# A nanobody against a Streptomyces single-stranded DNA-binding protein

Arginines, an exposed phenylalanine and a loop of small residues lie side by side at this site on single-stranded DNA-binding protein 1 from Streptomyces. A binder has to accommodate positive charge, nonpolar surface and backbone hydrogen-bonding groups within one small area. The structures and binding effects described here are plausible, but all are computed rather than measured.

Target sequence: MNETMICAVGNVATTPVFRDLANGPSVRFRLAVTARYWDREKNAWTDGHTNFFTVWANRQLATNASGSLAVGDPVVVQGRLKVRTDVREGQSRTSADIDAVAIGHDLARGTAAFRRTARTEASTSPPRPEPNWEVPAGGTPGEPVPEQRPDPVPVG

Starting nanobody: EVQLQASGGGLVQAGGSLRLSCAASGRTSSIKIEAWFRQAPGKEREFVTAINLSGGRTSYTDSVKGRFTISRDNAKNTVYLEMNSLKPEDTAVYYCATLLEDIALRYIKDIDDLYWGQGTQVTVSS

Folding the sequences together gives this model.
Amino acid sequence: MNETMICAVGNVATTPVFRDLANGPSVRFRLAVTARYWDREKNAWTDGHTNFFTVWANRQLATNASGSLAVGDPVVVQGRLKVRTDVREGQSRTSADIDAVAIGHDLARGTAAFRRTARTEASTSPPRPEPNWEVPAGGTPGEPVPEQRPDPVPVG
Amino acid sequence: EVQLQASGGGLVQAGGSLRLSCAASGRTSSIKIEAWFRQAPGKEREFVTAINLSGGRTSYTDSVKGRFTISRDNAKNTVYLEMNSLKPEDTAVYYCATLLEDIALRYIKDIDDLYWGQGTQVTVSS
């Protein structure tokens, strides 16, 4: 229960590498988290230091990430942080790994088309009716219909 | 493993030219990016230039643009740094480095898993 949970906001820095392992699908990619600051001398936002993480995902998240993510994509990654230090070729190397619980596109930086993961079989439960948030529940007769929300852009 | 051997350093007068070489051996097919860094006395190591080996894209720090050129001879697994119009402030130990991952070149200055070669001294006298 003493895991370090983090939420990192950055960009996909490498092409996700997908592997279909004996214990299920796995994906690995690098996440770049760049500090940005306003430089008054340049009158511009300037990039500072970049922290790199190695993101791992398993099972369905791995499959969905492999099919959804590309280099450069702005993303939010939530997961368990593990910091390791290894010696390779006589050089000490420290890595920060995230075992991802959730990964999503950062909608502050763009749009994304969502497609629900297919289920293996039809559910034995009927679909839950979608609430009509355009009409107030328990509302008074004659109240105006609330303004409808536009549909998401269906661009892939 | 990847092994890097940098060479070509020396003493040169301001305005002069040098060509550095970085020869790679070992698992050279895994190399995706090669870069040059430098470290002046009393200063931190800084990024100079990099080349992406798959697409040939290059990046340079502002202070060397127009004066330095990075290039690669794929047959020899060797990367070159042509340094022209050298200034005393270019005096440093120059290191070549490689990355085994394909990333955007803007990340090279901060990436945590570069493989480093031994340095070669460049001294530019006034």
């Amino acid at each position: 229960m003493n895991e370090t949970m983090i939420c990192a906001v950055g960009n996909v820095a490498t092409t996700p590498v997908f592997r279909d392992l004996a214990n299920g699908p796995s994906v690995r990619f690098r996440l770049a988290v760049t500090a940005r600051y306003w430089d008054r001398e340049k009158n511009a936002w300037t990039d500072g230091h970049t922290n790199f993480f190695t993101v791992w995902a398993n099972r369905q998240l791995a499959t969905n990430a492999s099919g959804s993510l590309a280099v450069g994509d702005p993303v939010v990654v939530q997961g368990r942080l593990k910091v390791r230090t290894d010696v390779r070729e006589g050089q000490s190397r420290t890595s920060a790994d995230i075992d991802a619980v959730a990964i999503g596109h950062d909608l502050a930086r763009g749009t994304a088309a969502f497609r629900r993961t297919a289920r293996t079989e039809a559910s034995t439960s009927p679909p839950r009716p979608e609430p009509n948030w355009e009409v107030p529940a328990g509302g008074t007769p004659g109240e105006p219909v609330p303004e409808q929300r536009p549909d998401p852009v269906p661009v892939g | 493993e990847v092994q890097l051997q940098a060479s070509g350093g020396g003493l040169v007068q301001a305005g002069g030219s040098l060509r550095l070489s970085c020869a790679a051996s070992g698992r050279t097919s895994s190399i995706k990016i090669e870069a040059w860094f430098r470290q002046a006395p009393g200063k931190e190591r800084e990024f100079v230039t990099a080349i992406n080996l798959s697409g040939g894209r290059t990046s340079y720090t502002d202070s060397v643009k127009g004066r330095f050129t990075i290039s690669r001879d794929n047959a020899k697994n060797t990367v070159y740094l042509e340094m022209n119009s050298l200034k005393p402030e270019d005096t440093a130990v120059y290191y070549c480095a490689t990355l085994l991952e394909d990333i955007a070149l803007r990340y090279i200055k901060d990436i945590d898993d570069l493989y480093w070669g031994q340095g070669t001294q460049v001294t530019v006298s006034s």

The nanobody meets the target mainly through its third complementarity-determining loop, CDR3. Each step makes two mutations in the parent sequence, meaning the best design so far, and is compared with it. Mutations are always in the binder.

## CDR3 along the target's A13–T15 loop

Step 1 makes D102G and A104E. Binder D102 only grazes target A13 and T14, and A104 grazes A13. The variant is inferior by the score. The new residues also make only glancing contact, with G102 additionally reaching target T15, so the contacts do not explain the loss.

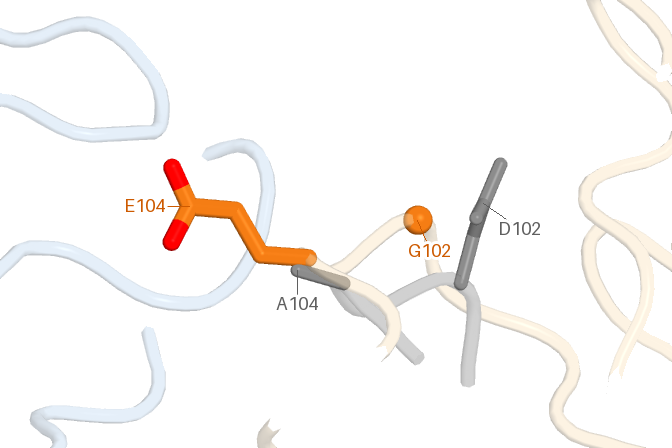
D102G and A104E, with old side chains gray and new ones orange; target residues, blue in close-ups, are too distant to be drawn here. The close-ups each come from a single predicted structure, whose polar contacts are dashed; the text follows the consensus of the predictions, so the two can differ.

Step 2 pairs E101D with I103V. Binder E101 forms salt bridges to target R28 and R30 and rests against T14 and R30, while binder I103 brushes target A13 and T14. By the score, this pair is inferior. D101 keeps both bridges but stops packing against R30, and V103 settles on T14. Binder D110 also loses its packing on target H49 and T50 and its hydrogen bond to the T50 backbone. Shortening both side chains may loosen the loop's fit.

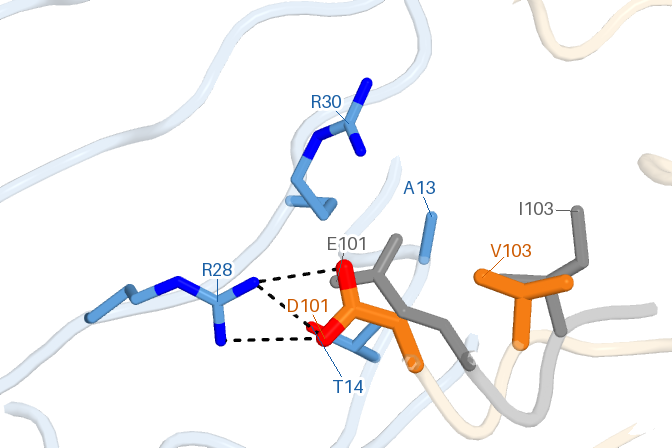
E101D and I103V beside target A13, T14, R28 and R30.

## The patch around target F52

Step 3 introduces Y107S and D110Y. Binder Y107 lies across target A13, A32, T50 and F52, and binder D110 touches and hydrogen-bonds to target H49 and T50. The result is far inferior by the score, and no reliable pose emerges. Serine probably cannot cover the surface that the ring did, though D110Y may contribute.

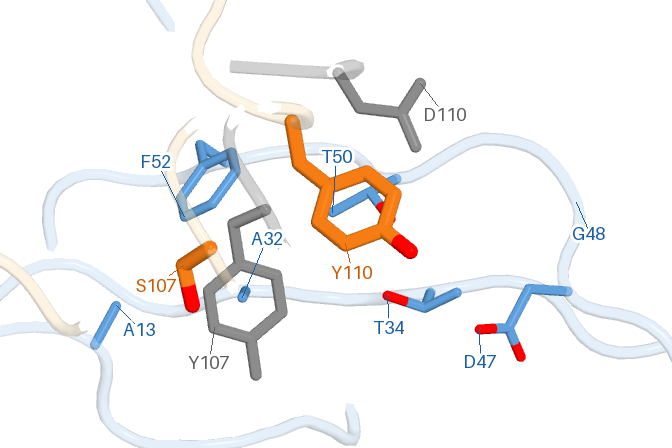
Y107S and D110Y with target residues including A13, A32, T50 and F52.

Step 4 combines Y107H, at the same ring, with L114Q, at a residue whose backbone hydrogen-bonds to target R93. The score places this variant as far inferior. Its position on the target is uncertain, so new contacts cannot be assigned. Histidine is aromatic but smaller and more polar than tyrosine, which may suit the alanines and phenylalanine poorly.

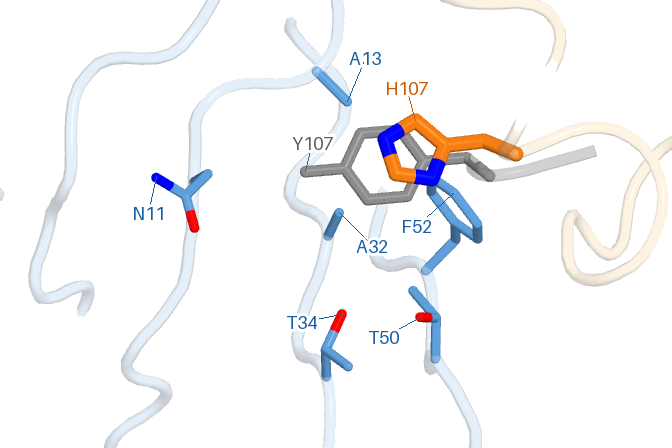
Y107H among target N11, A13, A32, T34, T50 and F52.

Step 5 tries Y107K and D110M, replacing the tyrosine on the target's F52 patch and the aspartate at its H49 and T50. This too is far inferior by the score. The complex cannot be modelled with confidence. Lysine lacks a flat face, and both mutations make the loop less negative, plausibly a drawback near arginines.

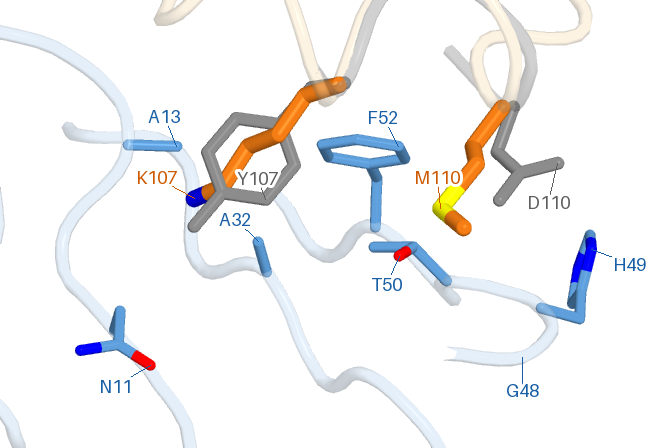
Y107K and D110M laid onto the parent's pose, near target A13, A32, H49, T50 and F52.

## CDR2 and the target's arginine pair

Step 6 makes L53V and E101D, still in the starting sequence. Binder L53, in CDR2, has no persistent target contact, whereas E101 bridges target R28 and R30. The variant is superior by the score and becomes the parent sequence.

D101 retains both salt bridges and packs against R30. Binder I103 gains contact with target F52, and binder A104 forms a backbone-to-backbone hydrogen bond with target A13, while D110 loses the same contacts as in step 2. Because E101D appears in both an inferior and a superior pair, it cannot simply take the credit. The accompanying mutation seems to matter, through keeping I103, an indirect effect of V53, or both.

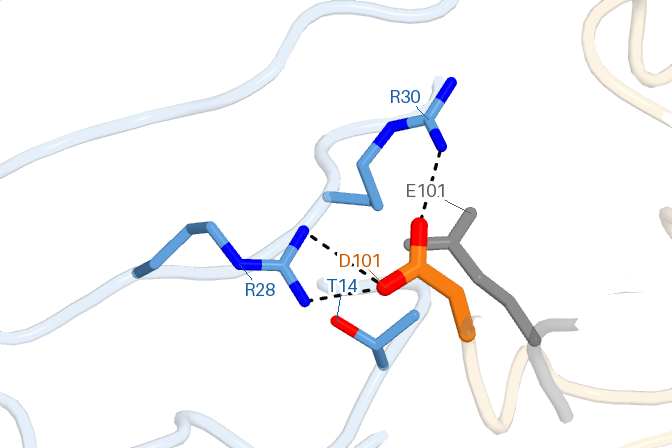
E101D next to target T14, R28 and R30.

## The centre and rim of the F52 patch

Step 7 brings in I103S and Y107L. In the parent sequence, I103 contacts target A13, T14 and F52, and Y107 covers target A13, A32 and F52. By the score the pair is far inferior, and it yields no dependable pose. Losing a branched hydrophobe and a ring together likely leaves the patch poorly covered.

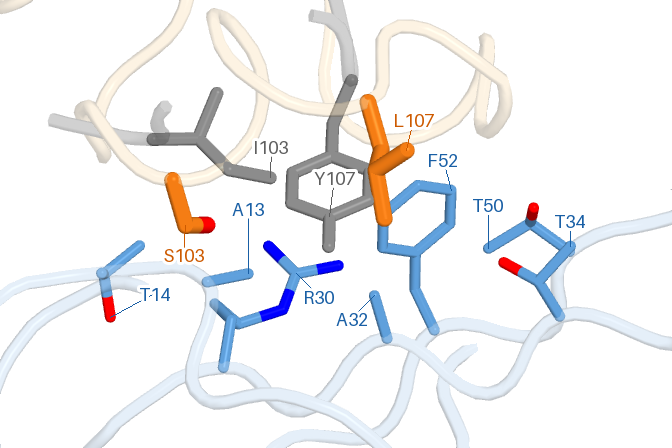
I103S and Y107L placed on the parent's pose, with target A13, T14, A32 and F52.

Step 8 makes D110F and D112P. Binder D110 now leans on target F52, and D112 has no lasting partner. This variant is far inferior by the score. F110 nevertheless touches target H49, T50 and F52, and P112 packs against target T94 with a backbone hydrogen bond. The bond from binder A104 to target A13 disappears. The added contacts may come at the cost of a strained loop.

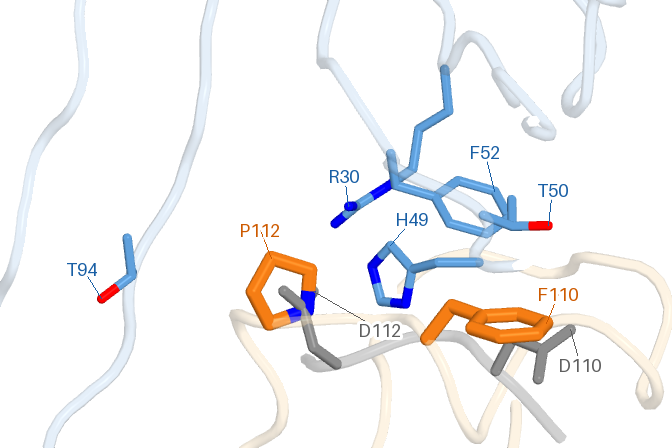
D110F and D112P with target R30, H49, T50, F52 and T94.

Step 9 couples G55D, at a CDR2 glycine without stable target contact, with D110F, at the aspartate beside target F52. The outcome is far inferior by the score. F110 still touches F52 and binder I111 gains contact with target R30, so the contacts offer no clear cause. Losing either the acid or glycine's backbone freedom could be responsible.

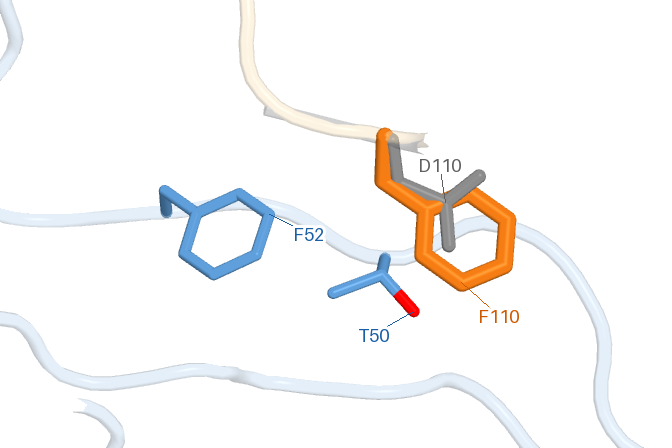
D110F beside target T50 and F52.

## CDR1 and the base of CDR3

Step 10 introduces I33V in CDR1 and L99M in CDR3. Neither original residue touches the target consistently. The pair proves superior by the score, and both mutations join L53V and E101D in the parent sequence.

V33 stays out of contact and M99 only skims target R30. Elsewhere, binder D101 packs against target T14, and binder D102 gains hydrogen bonds to target T15, including one between backbones. Binder I103 gives up its packing on target A13 and F52. The benefit is probably indirect, from reseating CDR3 along the target loop, and cannot be assigned to either mutation alone.

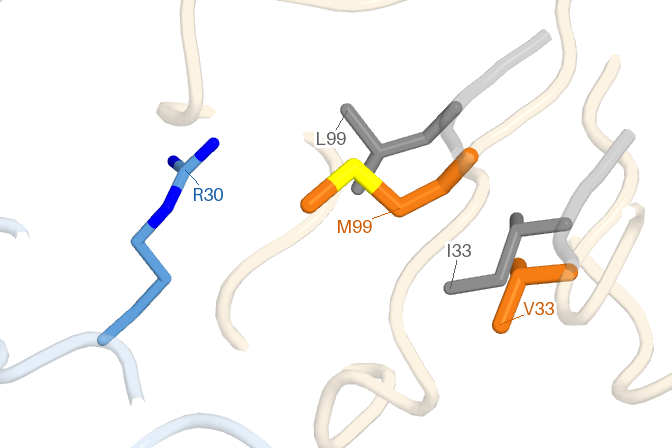
I33V and L99M, shown with target R30.

## CDR3 from target A13 to R93

Step 11 applies D110F and D112P to this new parent sequence, where D110 rests on target F52 and D112 just reaches target T94. As in step 8, the result is far inferior by the score. Both new residues contact F52, but binder Y115 loses its hydrogen bond and packing with target R88. The pair's cost thus appears in two backgrounds, with different contacts lost.

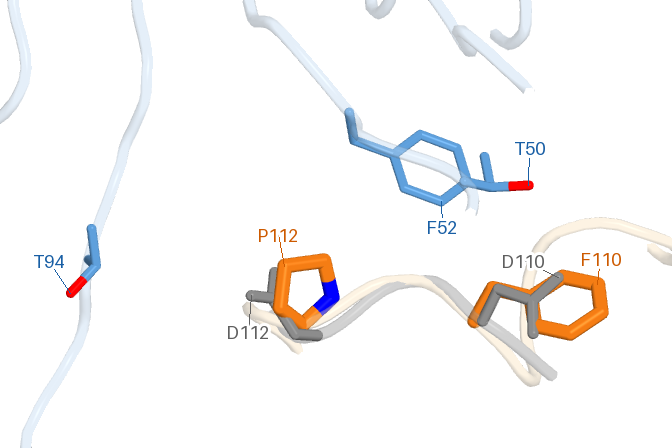
D110F and D112P near target T50, F52 and T94.

Step 12 makes D110F and I111S, at two residues that both lie against target F52. By the score, the variant is far inferior. F110 spreads over target T50 and F52, while S111 hardly reaches the ring. Binder D112 gains a salt bridge to target R30 and a backbone hydrogen bond to target R93, but binder L114 loses its bond to R93 and Y115 its packing on target R88. Phenylalanine at 110 apparently does not make up for the lost aspartate and isoleucine.

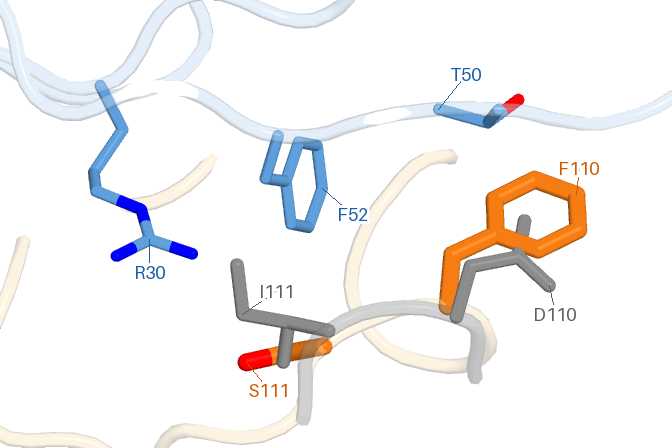
D110F and I111S with target R30, T50 and F52.

Step 13 tests A104P and Y115V. Binder A104 shares a backbone hydrogen bond with target A13, and Y115 lies against and hydrogen-bonds to target R88. These mutations give a design that is far inferior by the score. P104 touches target V71 instead, and V115 has no regular contact. The bonds from binder D102 to target T15 and from binder L114 to target R93 also go. Proline has no amide hydrogen to donate and valine lacks tyrosine's reach, so both ends of the interface may suffer.

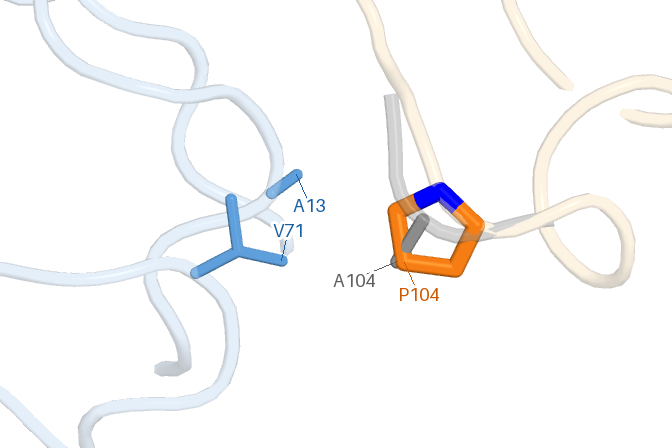
A104P with target A13 and V71.

Step 14 changes two of the binder's contacts with target F52 through D110E and I111P. The pair is far inferior by the score. E110 stays on F52, P111 loses steady contact, and binder Y115 no longer hydrogen-bonds to target R88. Charge is conserved, so lost isoleucine packing, proline's rigidity or glutamate's extra length are the likelier causes.

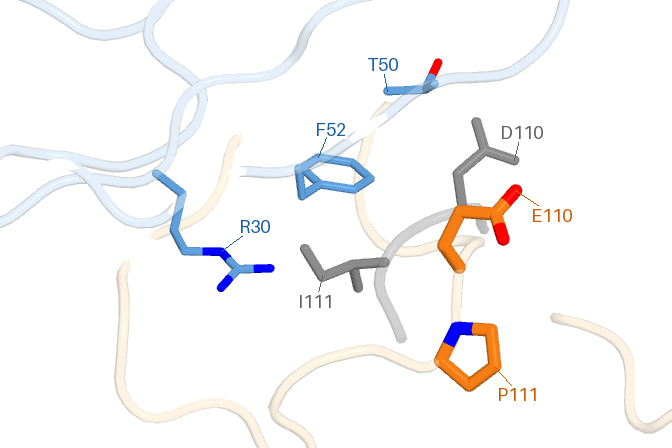
D110E and I111P near target R30, T50 and F52.

Step 15 makes Y107F and D113Y. Binder Y107 covers target A13, A32 and F52, while D113 forms a salt bridge to target R30 and a backbone hydrogen bond to target R93. The variant comes out far inferior by the score, without a trustworthy pose. Tyrosine at 113 cannot form a salt bridge, which could account for the result, so the importance of the Y107 hydroxyl remains open.

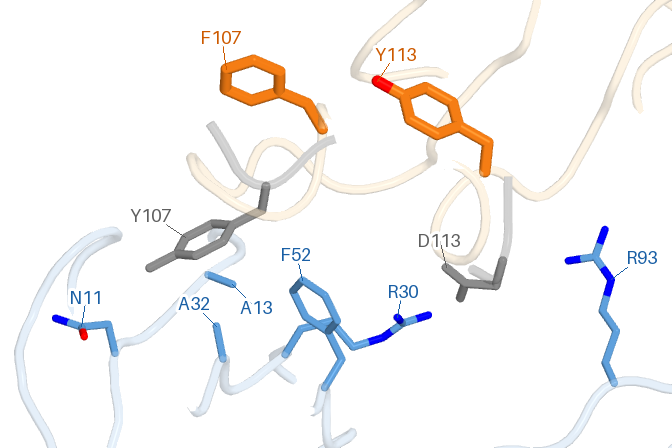
Y107F and D113Y overlaid on the parent's pose, with target A13, R30, A32, F52 and R93.

## The whole interface

The best design is the one from step 10. It carries I33V, L53V, L99M and E101D, is far superior to the start by the score, and has a confidently predicted interface.

Final sequence: EVQLQASGGGLVQAGGSLRLSCAASGRTSSIKVEAWFRQAPGKEREFVTAINVSGGRTSYTDSVKGRFTISRDNAKNTVYLEMNSLKPEDTAVYYCATMLDDIALRYIKDIDDLYWGQGTQVTVSS

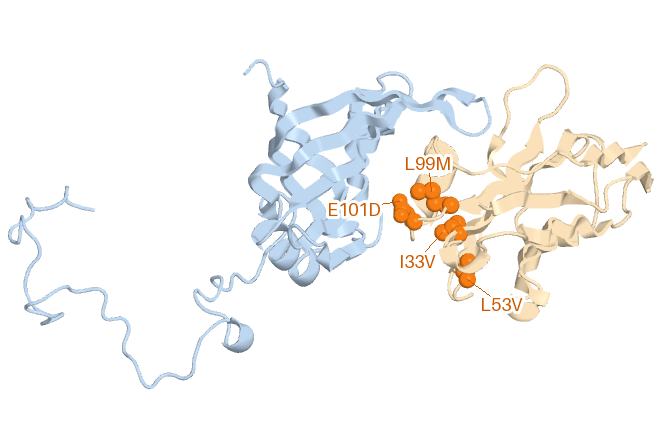
The final complex, with the target pale blue, the binder pale orange and side chains that differ from the start as orange spheres.

The predictions favor acidic side chains at binder 101 and 113, facing target R30 and, for 101, R28 as well. They favor tyrosine at binder 107 over target A13, A32 and F52, supported by a small aspartate at 110 and a hydrophobic isoleucine at 111. At one edge, binder D102 and A104 pair with the backbone of target T15 and A13, with binder I103 against target T14. At the other, the backbones of binder D113 and L114 meet target R93, and binder Y115 holds target R88.

The predictions disfavor replacing Y107, enlarging residue 110, and placing proline at 104, 111 or 112, although each was tested only alongside another mutation. Extra contacts alone do not ensure better predicted binding. The favored changes are conservative ones, mostly outside the direct interface, that keep the salt bridges and aromatic packing and come with new backbone hydrogen bonds to the target loop.